# Tuning a nanobody against a Spiribacter DUF6641 protein

The starting design is a 113-residue nanobody set against a DUF6641 family protein from Spiribacter, possibly a single domain of it. Every structure here is predicted, and every verdict on binding is computed from those structures rather than measured.

Target sequence: MAVLNTLTFAKYSIPNNAGPVTKRRNKLLAKIDEQILLATDATYTPTKRVRTTGDDGNTRVIEKPKRVKRWWSVQTDGKVLLTVRYGARAIEFQKDKDAIEVENVDALPAMLQTVRHAVAEGELDELLAKYAEYGRSVRKRTK

Starting nanobody: DVQLVESGGGLVQPGGSLRLSCAASESISNFLILAWYRQGPGEQRELVAVIFLKGFANYADSVKGRFTISRDNAKNMVYLLMSNLRPEDTAVYYCNRVGFSPWGQGTQVTVSS

In silico complex, binder last:
């Protein structure tokens, strides 16, 4: 009963008309949520469905492992370097610094949640706008 | 390379308050994330508080509601206001940018029981 008293109820909607700021935030938030699952849920084994044809010629759908790139690496001293990625790019937190140092792997989920909250509060909006424009320019040229 | 110098530590009674200061040798206006850490006797260094450029802050559960991190970008200062101090808050406190920075000497906070 106490849980229901703390809930906020809203009309369900799909954010198809969200402005570009909100769209960029939501894209990053979804990726951060995936990284939180990778970091906290030992049973999280992302999969994809793949159509295959067996030796008998029959087609079936099977589950195959999906590769989700971790945003972090564990260093030889046990510290963790965490990147925050928008599309293919790691965010530079200052010139030539594109990683957050985390004391150990046990502290990683809390840092991911901290970054998640900061994104939701708009701390990264200007950076995301820059990366969105740069990514479009690079993609258009390399077609 | 940015140098961060901590100060403001000292001996305080339980329930007391202290304000820690961190002076940066360069402008902090371009540092997205700044933080306070602490290391108690025989313990690993732990993150205490973090503050982002626009002022979003987050705290370790053990200090939430008692500590406040702030930044003054114009003065190149980061602060930690500590209230309702407990003996378990005794530690050397370090200010750092979250990244590949060397650690300063820190400032000792001792809360006597």
């Amino acid at each position: 009963m106490a849980v229901l008293n703390t809930l906020t109820f809203a009309k369900y909607s799909i954010p198809n008309n969200a402005g570009p700021v909100t769209k960029r935030r939501n894209k990053l938030l979804a990726k951060i949520d995936e990284q939180i699952l990778l970091a906290t849920d030992a049973t999280y084994t992302p999969t994809k469905r793949v159509r295959t044809t067996g030796d008998d010629g029959n087609t079936r759908v099977i589950e195959k492992p999906k590769r989700v790139k971790r945003w972090w690496s564990v260093q030889t001293d046990g510290k963790v370097l965490l990147t925050v990625r928008y599309g293919a790019r790691a965010i530079e937190f200052q010139k030539d610094k594109d990683a957050i140092e985390v004391e150990n792997v046990d502290a990683l989920p809390a840092m991911l949640q901290t970054v998640r909250h900061a994104v939701a509060e708009g701390e990264l909006d200007e950076l995301l706008a820059k990366y969105a424009e740069y990514g479009r320019s690079v993609r258009k040229r390399t077609k | 390379d940015v140098q961060l110098v901590e100060s403001g530590g000292g001996l305080v009674q339980p329930g007391g308050s202290l304000r820690l200061s961190c002076a940066a040798s360069e402008s902090i206006s371009n540092f997205l994330i700044l933080a306070w850490y602490r290391q108690g006797p025989g313990e690993q260094r732990e993150l205490v508080a973090v503050i982002f450029l626009k002022g979003f802050a987050n705290y370790a559960d053990s200090v939430k509601g008692r500590f406040t991190i702030s930044r003054d970008n114009a003065k190149n200062m980061v602060y930690l206001l500590m209230s309702n101090l407990r003996p378990e808050d005794t530690a050397v406190y370090y200010c750092n940018r979250v990244g590949f920075s060397p650690w300063g000497q820190g400032t000792q906070v001792t809360v006597s029981s």

Residues are numbered sequentially along each chain, not by an antibody scheme. Mutations are always in the nanobody, and target residues are identified as such.

CDR2 lies against a helical region, where F52 and F56 pack around target A118 and the backbone of residues 53 to 56 hydrogen-bonds to target E123. In CDR1, L32 and I33 rest on target F93. CDR3 reaches target L81, Q94 and I100.

## Trial 1: F31V and V98M

F31 in CDR1 packs against target Q94, and V98 in CDR3 against target I100. Mutating both is predicted to strengthen binding, so this becomes the best design so far.

V31 only grazes the target. M98 keeps the packing and adds a backbone hydrogen bond with target E101, while F100 gains contact with target I100. A better-seated CDR3 may explain the gain, although neither mutation is tested alone.

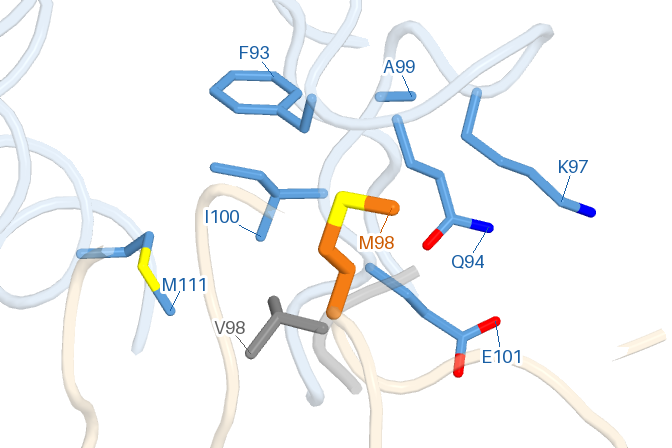
V98M near target F93, I100 and E101, with the old side chain gray, the new one orange and target residues blue. Dashes in these pictures mark polar contacts in a single prediction; the discussion ignores those that don't recur across predictions.

## Trial 2: L53I and K54H

In CDR2, both residues hydrogen-bond through their backbones to target E123. K54 also bonds to the backbone of target G122 and forms a salt bridge with target E126. The modelled interaction gets much weaker, and the pair is dropped.

The bonds to target E123 survive, but H54 makes neither of lysine's other links. Histidine is shorter and mostly uncharged, a likely handicap beside this acidic patch.

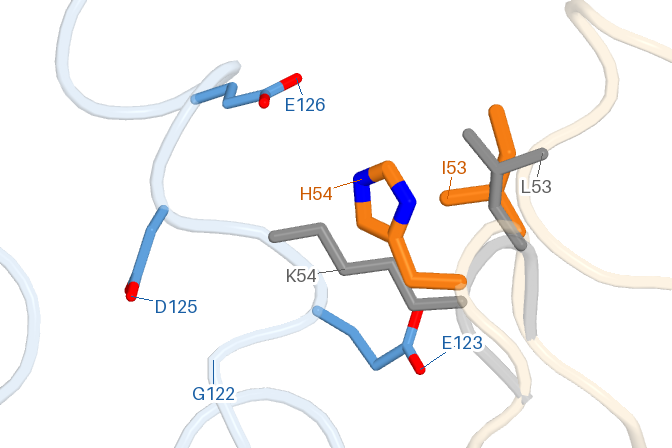
K54H and L53I beside target G122, E123 and E126.

## Trial 3: V50T and R97N

V50 in CDR2 just brushes target T114. R97 in CDR3 packs on and hydrogen-bonds to target Q94. The modelled interface improves, and both mutations are carried forward.

T50 now packs against target T114, N97 retains the hydrogen bond, and framework Q44 gains one to target N104. In the starting design R97 lies near the positive target K97, so a neutral replacement may also ease repulsion.

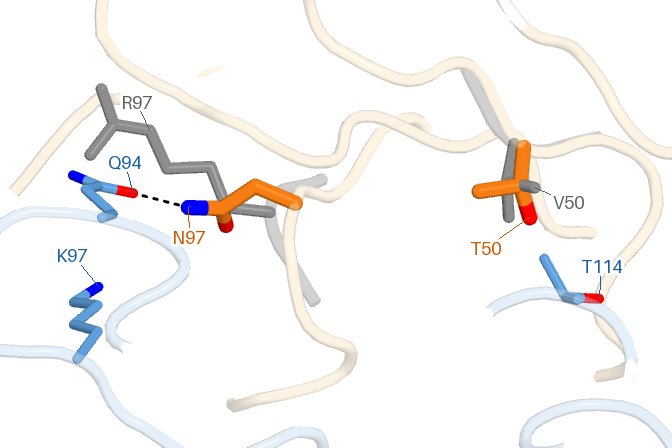
R97N and V50T with target Q94, K97 and T114.

## Trial 4: G55D and N58L

G55 belongs to the CDR2 backbone stretch holding target E123, and N58 hydrogen-bonds to target T114. These mutations are predicted to weaken binding sharply and are discarded.

The variant cannot be placed with confidence, so its contacts are unknown. Aspartate might repel target E123 or strain the turn, and leucine's side chain cannot hydrogen-bond.

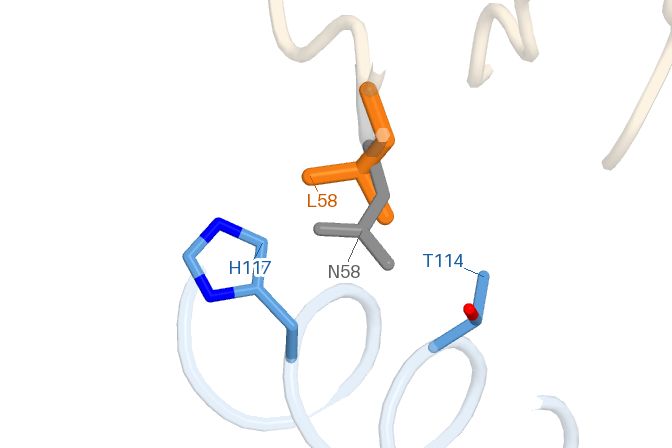
N58L near target T114 and H117.

## Trial 5: F52L and F56I

These CDR2 rings cover the helical region, F52 touching target T114, A118 and E123, and F56 touching target H117, A118, E121 and E123. With both replaced, the modelled interface deteriorates badly, so the phenylalanines stay.

No reliable pose emerges. The smaller aliphatic side chains may leave this surface poorly covered, though the loss cannot be assigned to either one.

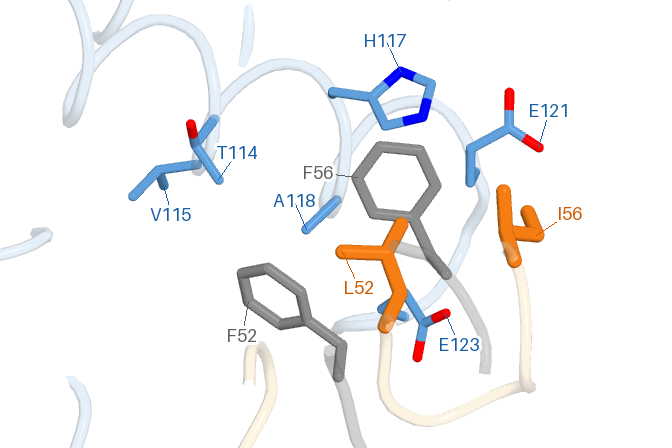
F52L and F56I facing target T114, H117, A118 and E123.

## Trial 6: L32E and S101T

L32 in CDR1 packs against target F93 and L124, whereas S101 in CDR3 hardly reaches target E101. The modelled interaction gets weaker, leaving the best design so far unchanged.

E32 keeps those contacts but brings a negative charge close to target E123, and T101 has no lasting contact. An acid between hydrophobic residues and near another acid is the likelier problem.

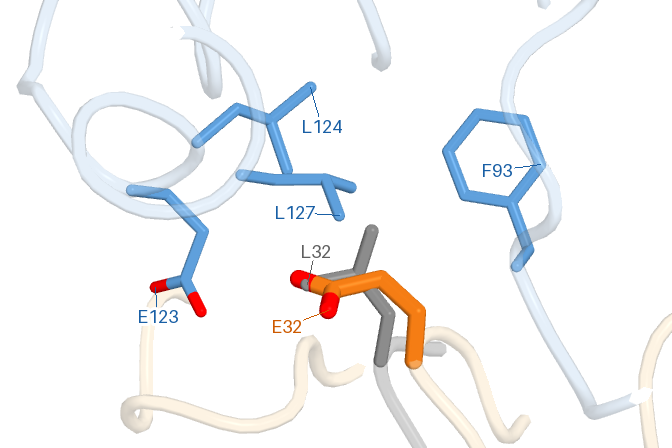
L32E among target F93, E123 and L124.

## Trial 7: F52Q and S101R

F52 lies over target T114, A118 and E123, while S101 sits at the interface's edge near target E101. Predicted binding weakens greatly, and neither mutation is kept.

The pose is uncertain. Polar glutamine probably substitutes poorly for a ring against target A118, though the bulky arginine could also interfere.

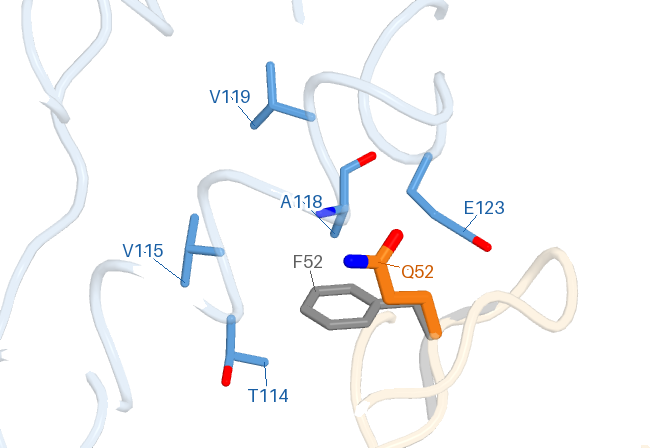
F52Q laid onto the earlier design's pose, near target T114, A118 and E123.

## Trial 8: N97R and M98G

In CDR3, N97 hydrogen-bonds to target Q94. M98 now packs on target F93 and K97 and pairs its backbone with target E101. The modelled interface deteriorates severely, and the variant is set aside.

There is no trustworthy pose to inspect. Earlier designs dock with R97, which points toward glycine: it removes the packing side chain and may loosen the loop.

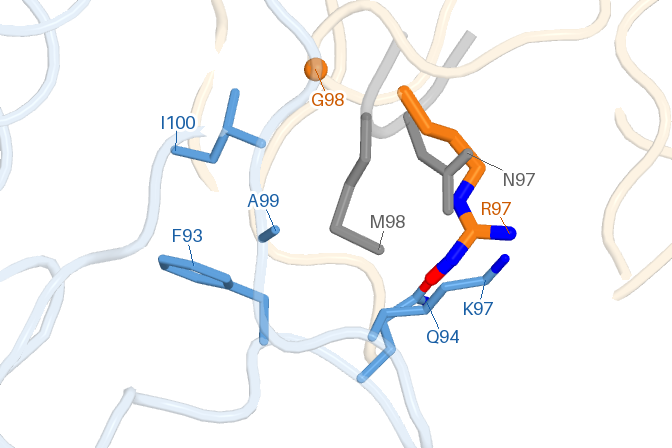
M98G and N97R near target F93, Q94 and K97.

## Trial 9: V31Q and N58W

V31 in CDR1 rests on target Q94 in the current model, and N58 in CDR2 bonds to target T114. The pair is predicted to weaken binding greatly and is not retained.

The docking is too uncertain to read. Tryptophan may be too large for a site that holds a small polar group, but glutamine's share is unknown.

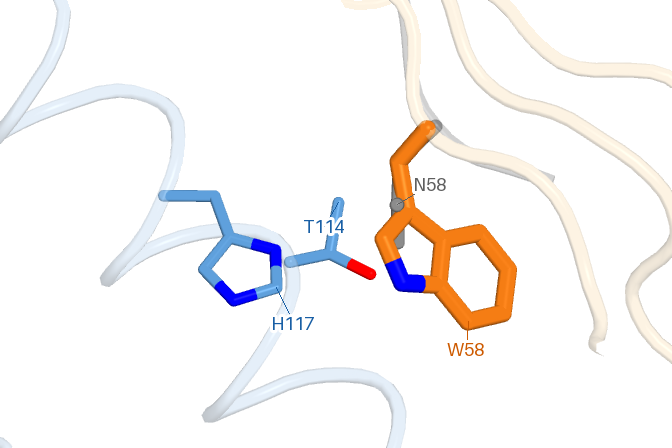
N58W beside target T114 and H117.

## Trial 10: L34M and M98E

L34 in CDR1 has no consistent target contact, while M98 lies against target F93 and K97. The modelled interaction becomes far weaker, so both original residues remain.

Without a dependable pose, the cause is speculative. Glutamate would put a charge in partly hydrophobic surroundings, and M34 could disturb the nanobody's own packing.

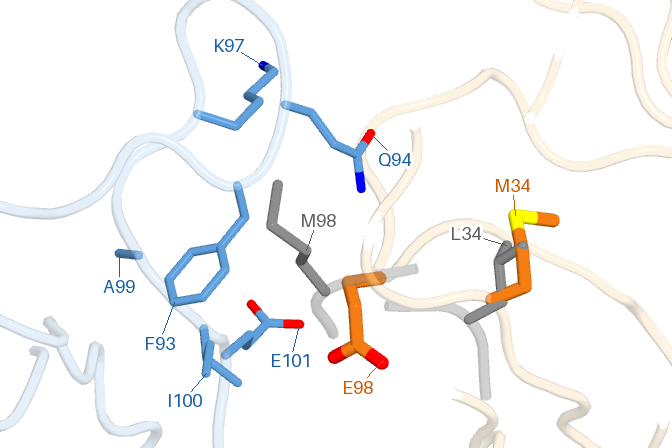
M98E and L34M, with target F93, K97, I100 and E101.

## Trial 11: K54N and G99S

K54 in CDR2 engages target G122 and E123, and G99 in CDR3 skims target E101. Predicted binding is much weaker, and the mutations are rejected.

No convincing placement is found. Asparagine lacks lysine's reach and charge, echoing trial 2, although serine may also restrict the shape of CDR3.

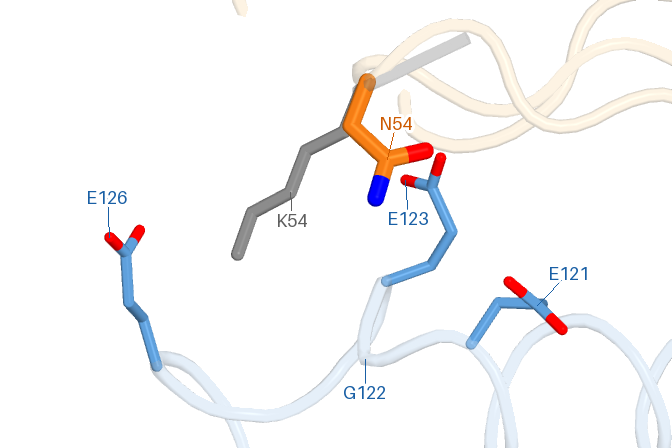
K54N superimposed on the earlier design's pose, by target G122, E123 and E126.

## Trial 12: L53K and M98W

L53 bonds through its backbone to target E123, and M98 contacts target F93, K97 and E101. The modelled interface deteriorates markedly, and the best design so far stands.

K53 gains a salt bridge with target E126, and W98 packs on target I100, M111 and V115. However, the backbone bond to target E101 disappears, and CDR1 loses contacts with target F93, Q94 and I100. The large ring may displace its neighbors, costing more than the new contacts return.

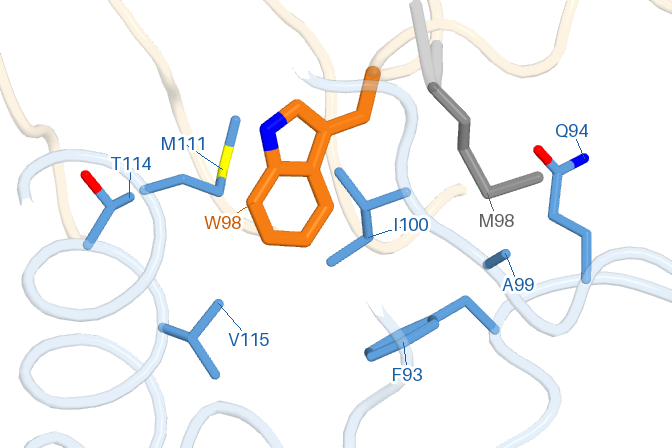
M98W among target F93, I100, M111 and V115.

## Trial 13: N97I and F100W

In CDR3, N97 bonds to target Q94, and F100 packs against target L81, A99, I100 and E101. This combination is predicted to weaken binding substantially and is left behind.

I97 cannot make asparagine's hydrogen bond. W100 shifts toward target F93 and Q94 and bonds to the backbone of target A99, while V31, L32 and T50 lose contacts. The missing bond at 97, the extra bulk at 100, or both could be responsible.

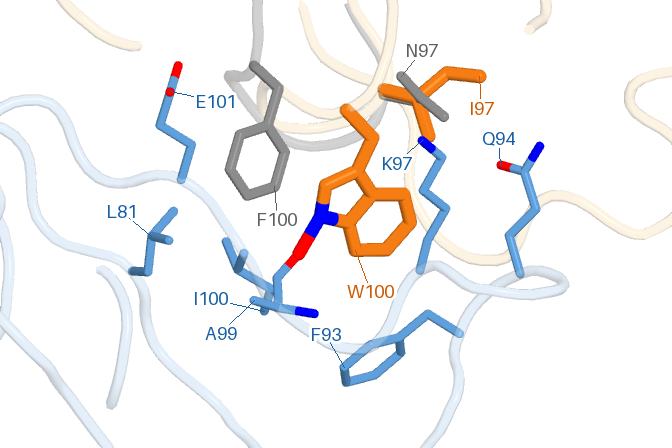
F100W and N97I with target L81, F93, Q94 and A99.

## Trial 14: N30Y and K54Y

N30 in CDR1 only grazes target F93 and Q94, whereas K54 holds target G122 and E123. The modelled interaction weakens steeply, so neither tyrosine is adopted.

The variant has no well-defined pose. Losing the positive charge at 54 is again a plausible cause, though crowding by Y30 cannot be excluded.

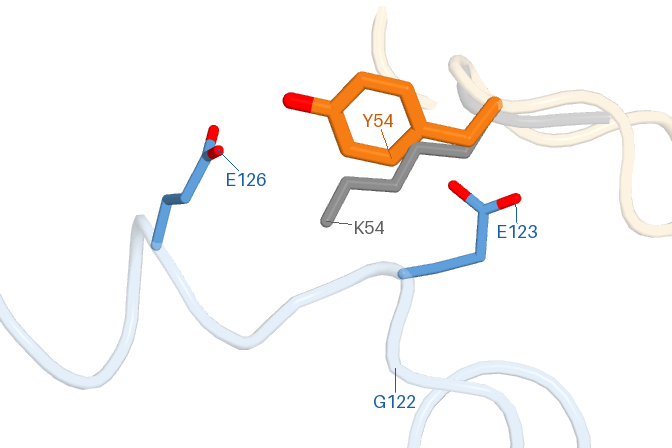
K54Y overlaid on the earlier design's pose, near target G122, E123 and E126.

## Trial 15: F56N and N58T

In CDR2, F56 spreads over target H117, A118, E121 and E123, and N58 bonds to target T114. Predicted binding is essentially unchanged, and the best design so far is retained.

N56 gives up target H117 and A118 but adds a hydrogen bond to target E123. T58 keeps the bond to target T114 and packs on target H117. These gains may offset the lost ring, so an aromatic at 56 appears dispensable in this combination.

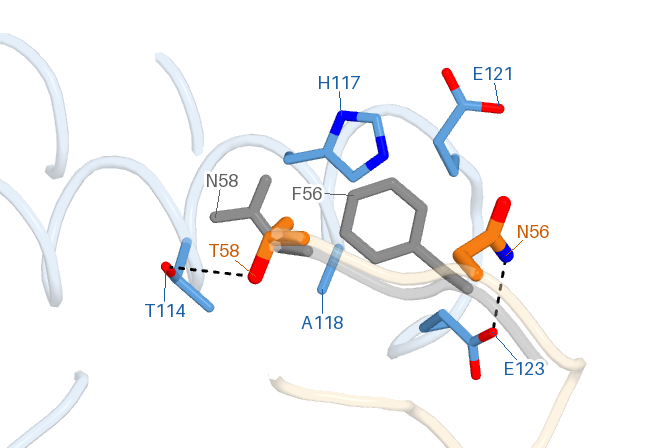
F56N and N58T against target T114, H117, E121 and E123.

## Trial 16: N58D and F100Y

N58 in CDR2 bonds to target T114, and F100 in CDR3 lies on target L81, A99, I100 and E101. The modelled interaction gets stronger, making this the best design so far.

D58 hydrogen-bonds to both target T114 and H117. Y100 packs on target K97, A99 and E101 and bonds to the backbone of target A99. Added polar bonding with little added bulk seems to outweigh contacts lost by V31 and L32, though the credit cannot be divided.

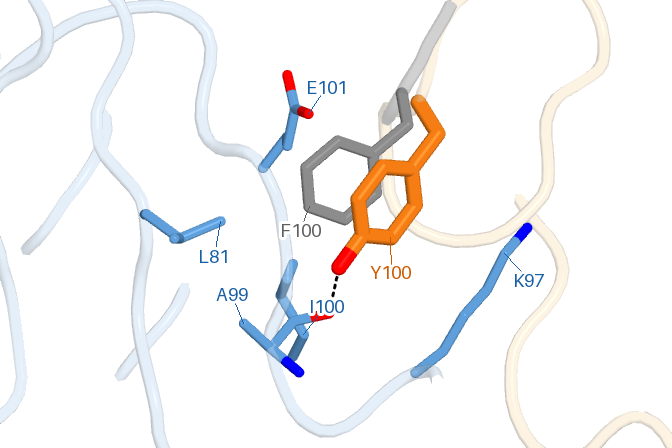
F100Y with target L81, K97, A99 and E101.

## Trial 17: K54S and G99R

K54 contacts target G122, E123 and E126, while G99 lightly touches target K79, E101 and E103. The modelled interface deteriorates drastically, and the pair is discarded.

No pose is credible enough to show why. Serine is probably too short to replace lysine's links, and arginine may not fit where glycine sits.

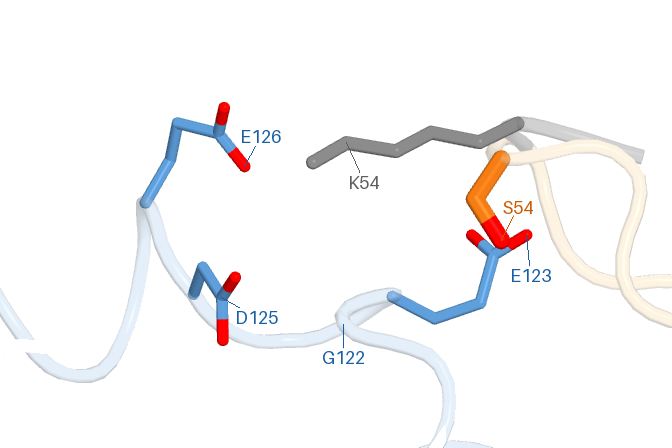
K54S placed on the earlier design's pose, near target G122, E123 and E126.

## The final design

The best design overall comes from trial 16 and carries F31V, V50T, N58D, R97N, V98M and F100Y. It is predicted to bind far more strongly than the starting design, and its interface is modelled with confidence.

Final nanobody: DVQLVESGGGLVQPGGSLRLSCAASESISNVLILAWYRQGPGEQRELVATIFLKGFADYADSVKGRFTISRDNAKNMVYLLMSNLRPEDTAVYYCNNMGYSPWGQGTQVTVSS

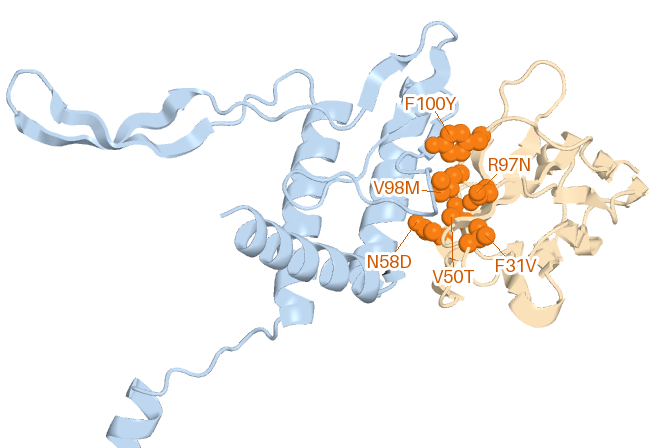
The final complex, with the target pale blue, the nanobody pale orange and side chains that differ from the start as orange spheres.

## What this target wants from a binder

At the helical region, the predictions favor a CDR2 whose backbone grips target E123, with phenylalanine at 52 over target A118 and lysine at 54 toward target G122 and E126. Position 58 suits a small hydrogen-bonding side chain for target T114 and H117, alongside threonine at 50. Position 56 accepts phenylalanine, or asparagine when paired with T58.

Around target F93, they favor hydrophobic residues at 32 and 33 and methionine at 98, whose backbone pairs with target E101. Neutral, polar asparagine at 97 serves target Q94, and tyrosine at 100 reaches the backbone of target A99.

The predictions argue against replacing F52 or K54, placing acids at 32 or 55, using large hydrophobic residues at 58, or putting glycine, glutamate or tryptophan at 98. Glycine at 99 is also safest left alone. Because every trial changes a pair of residues, these preferences remain inferences about individual positions.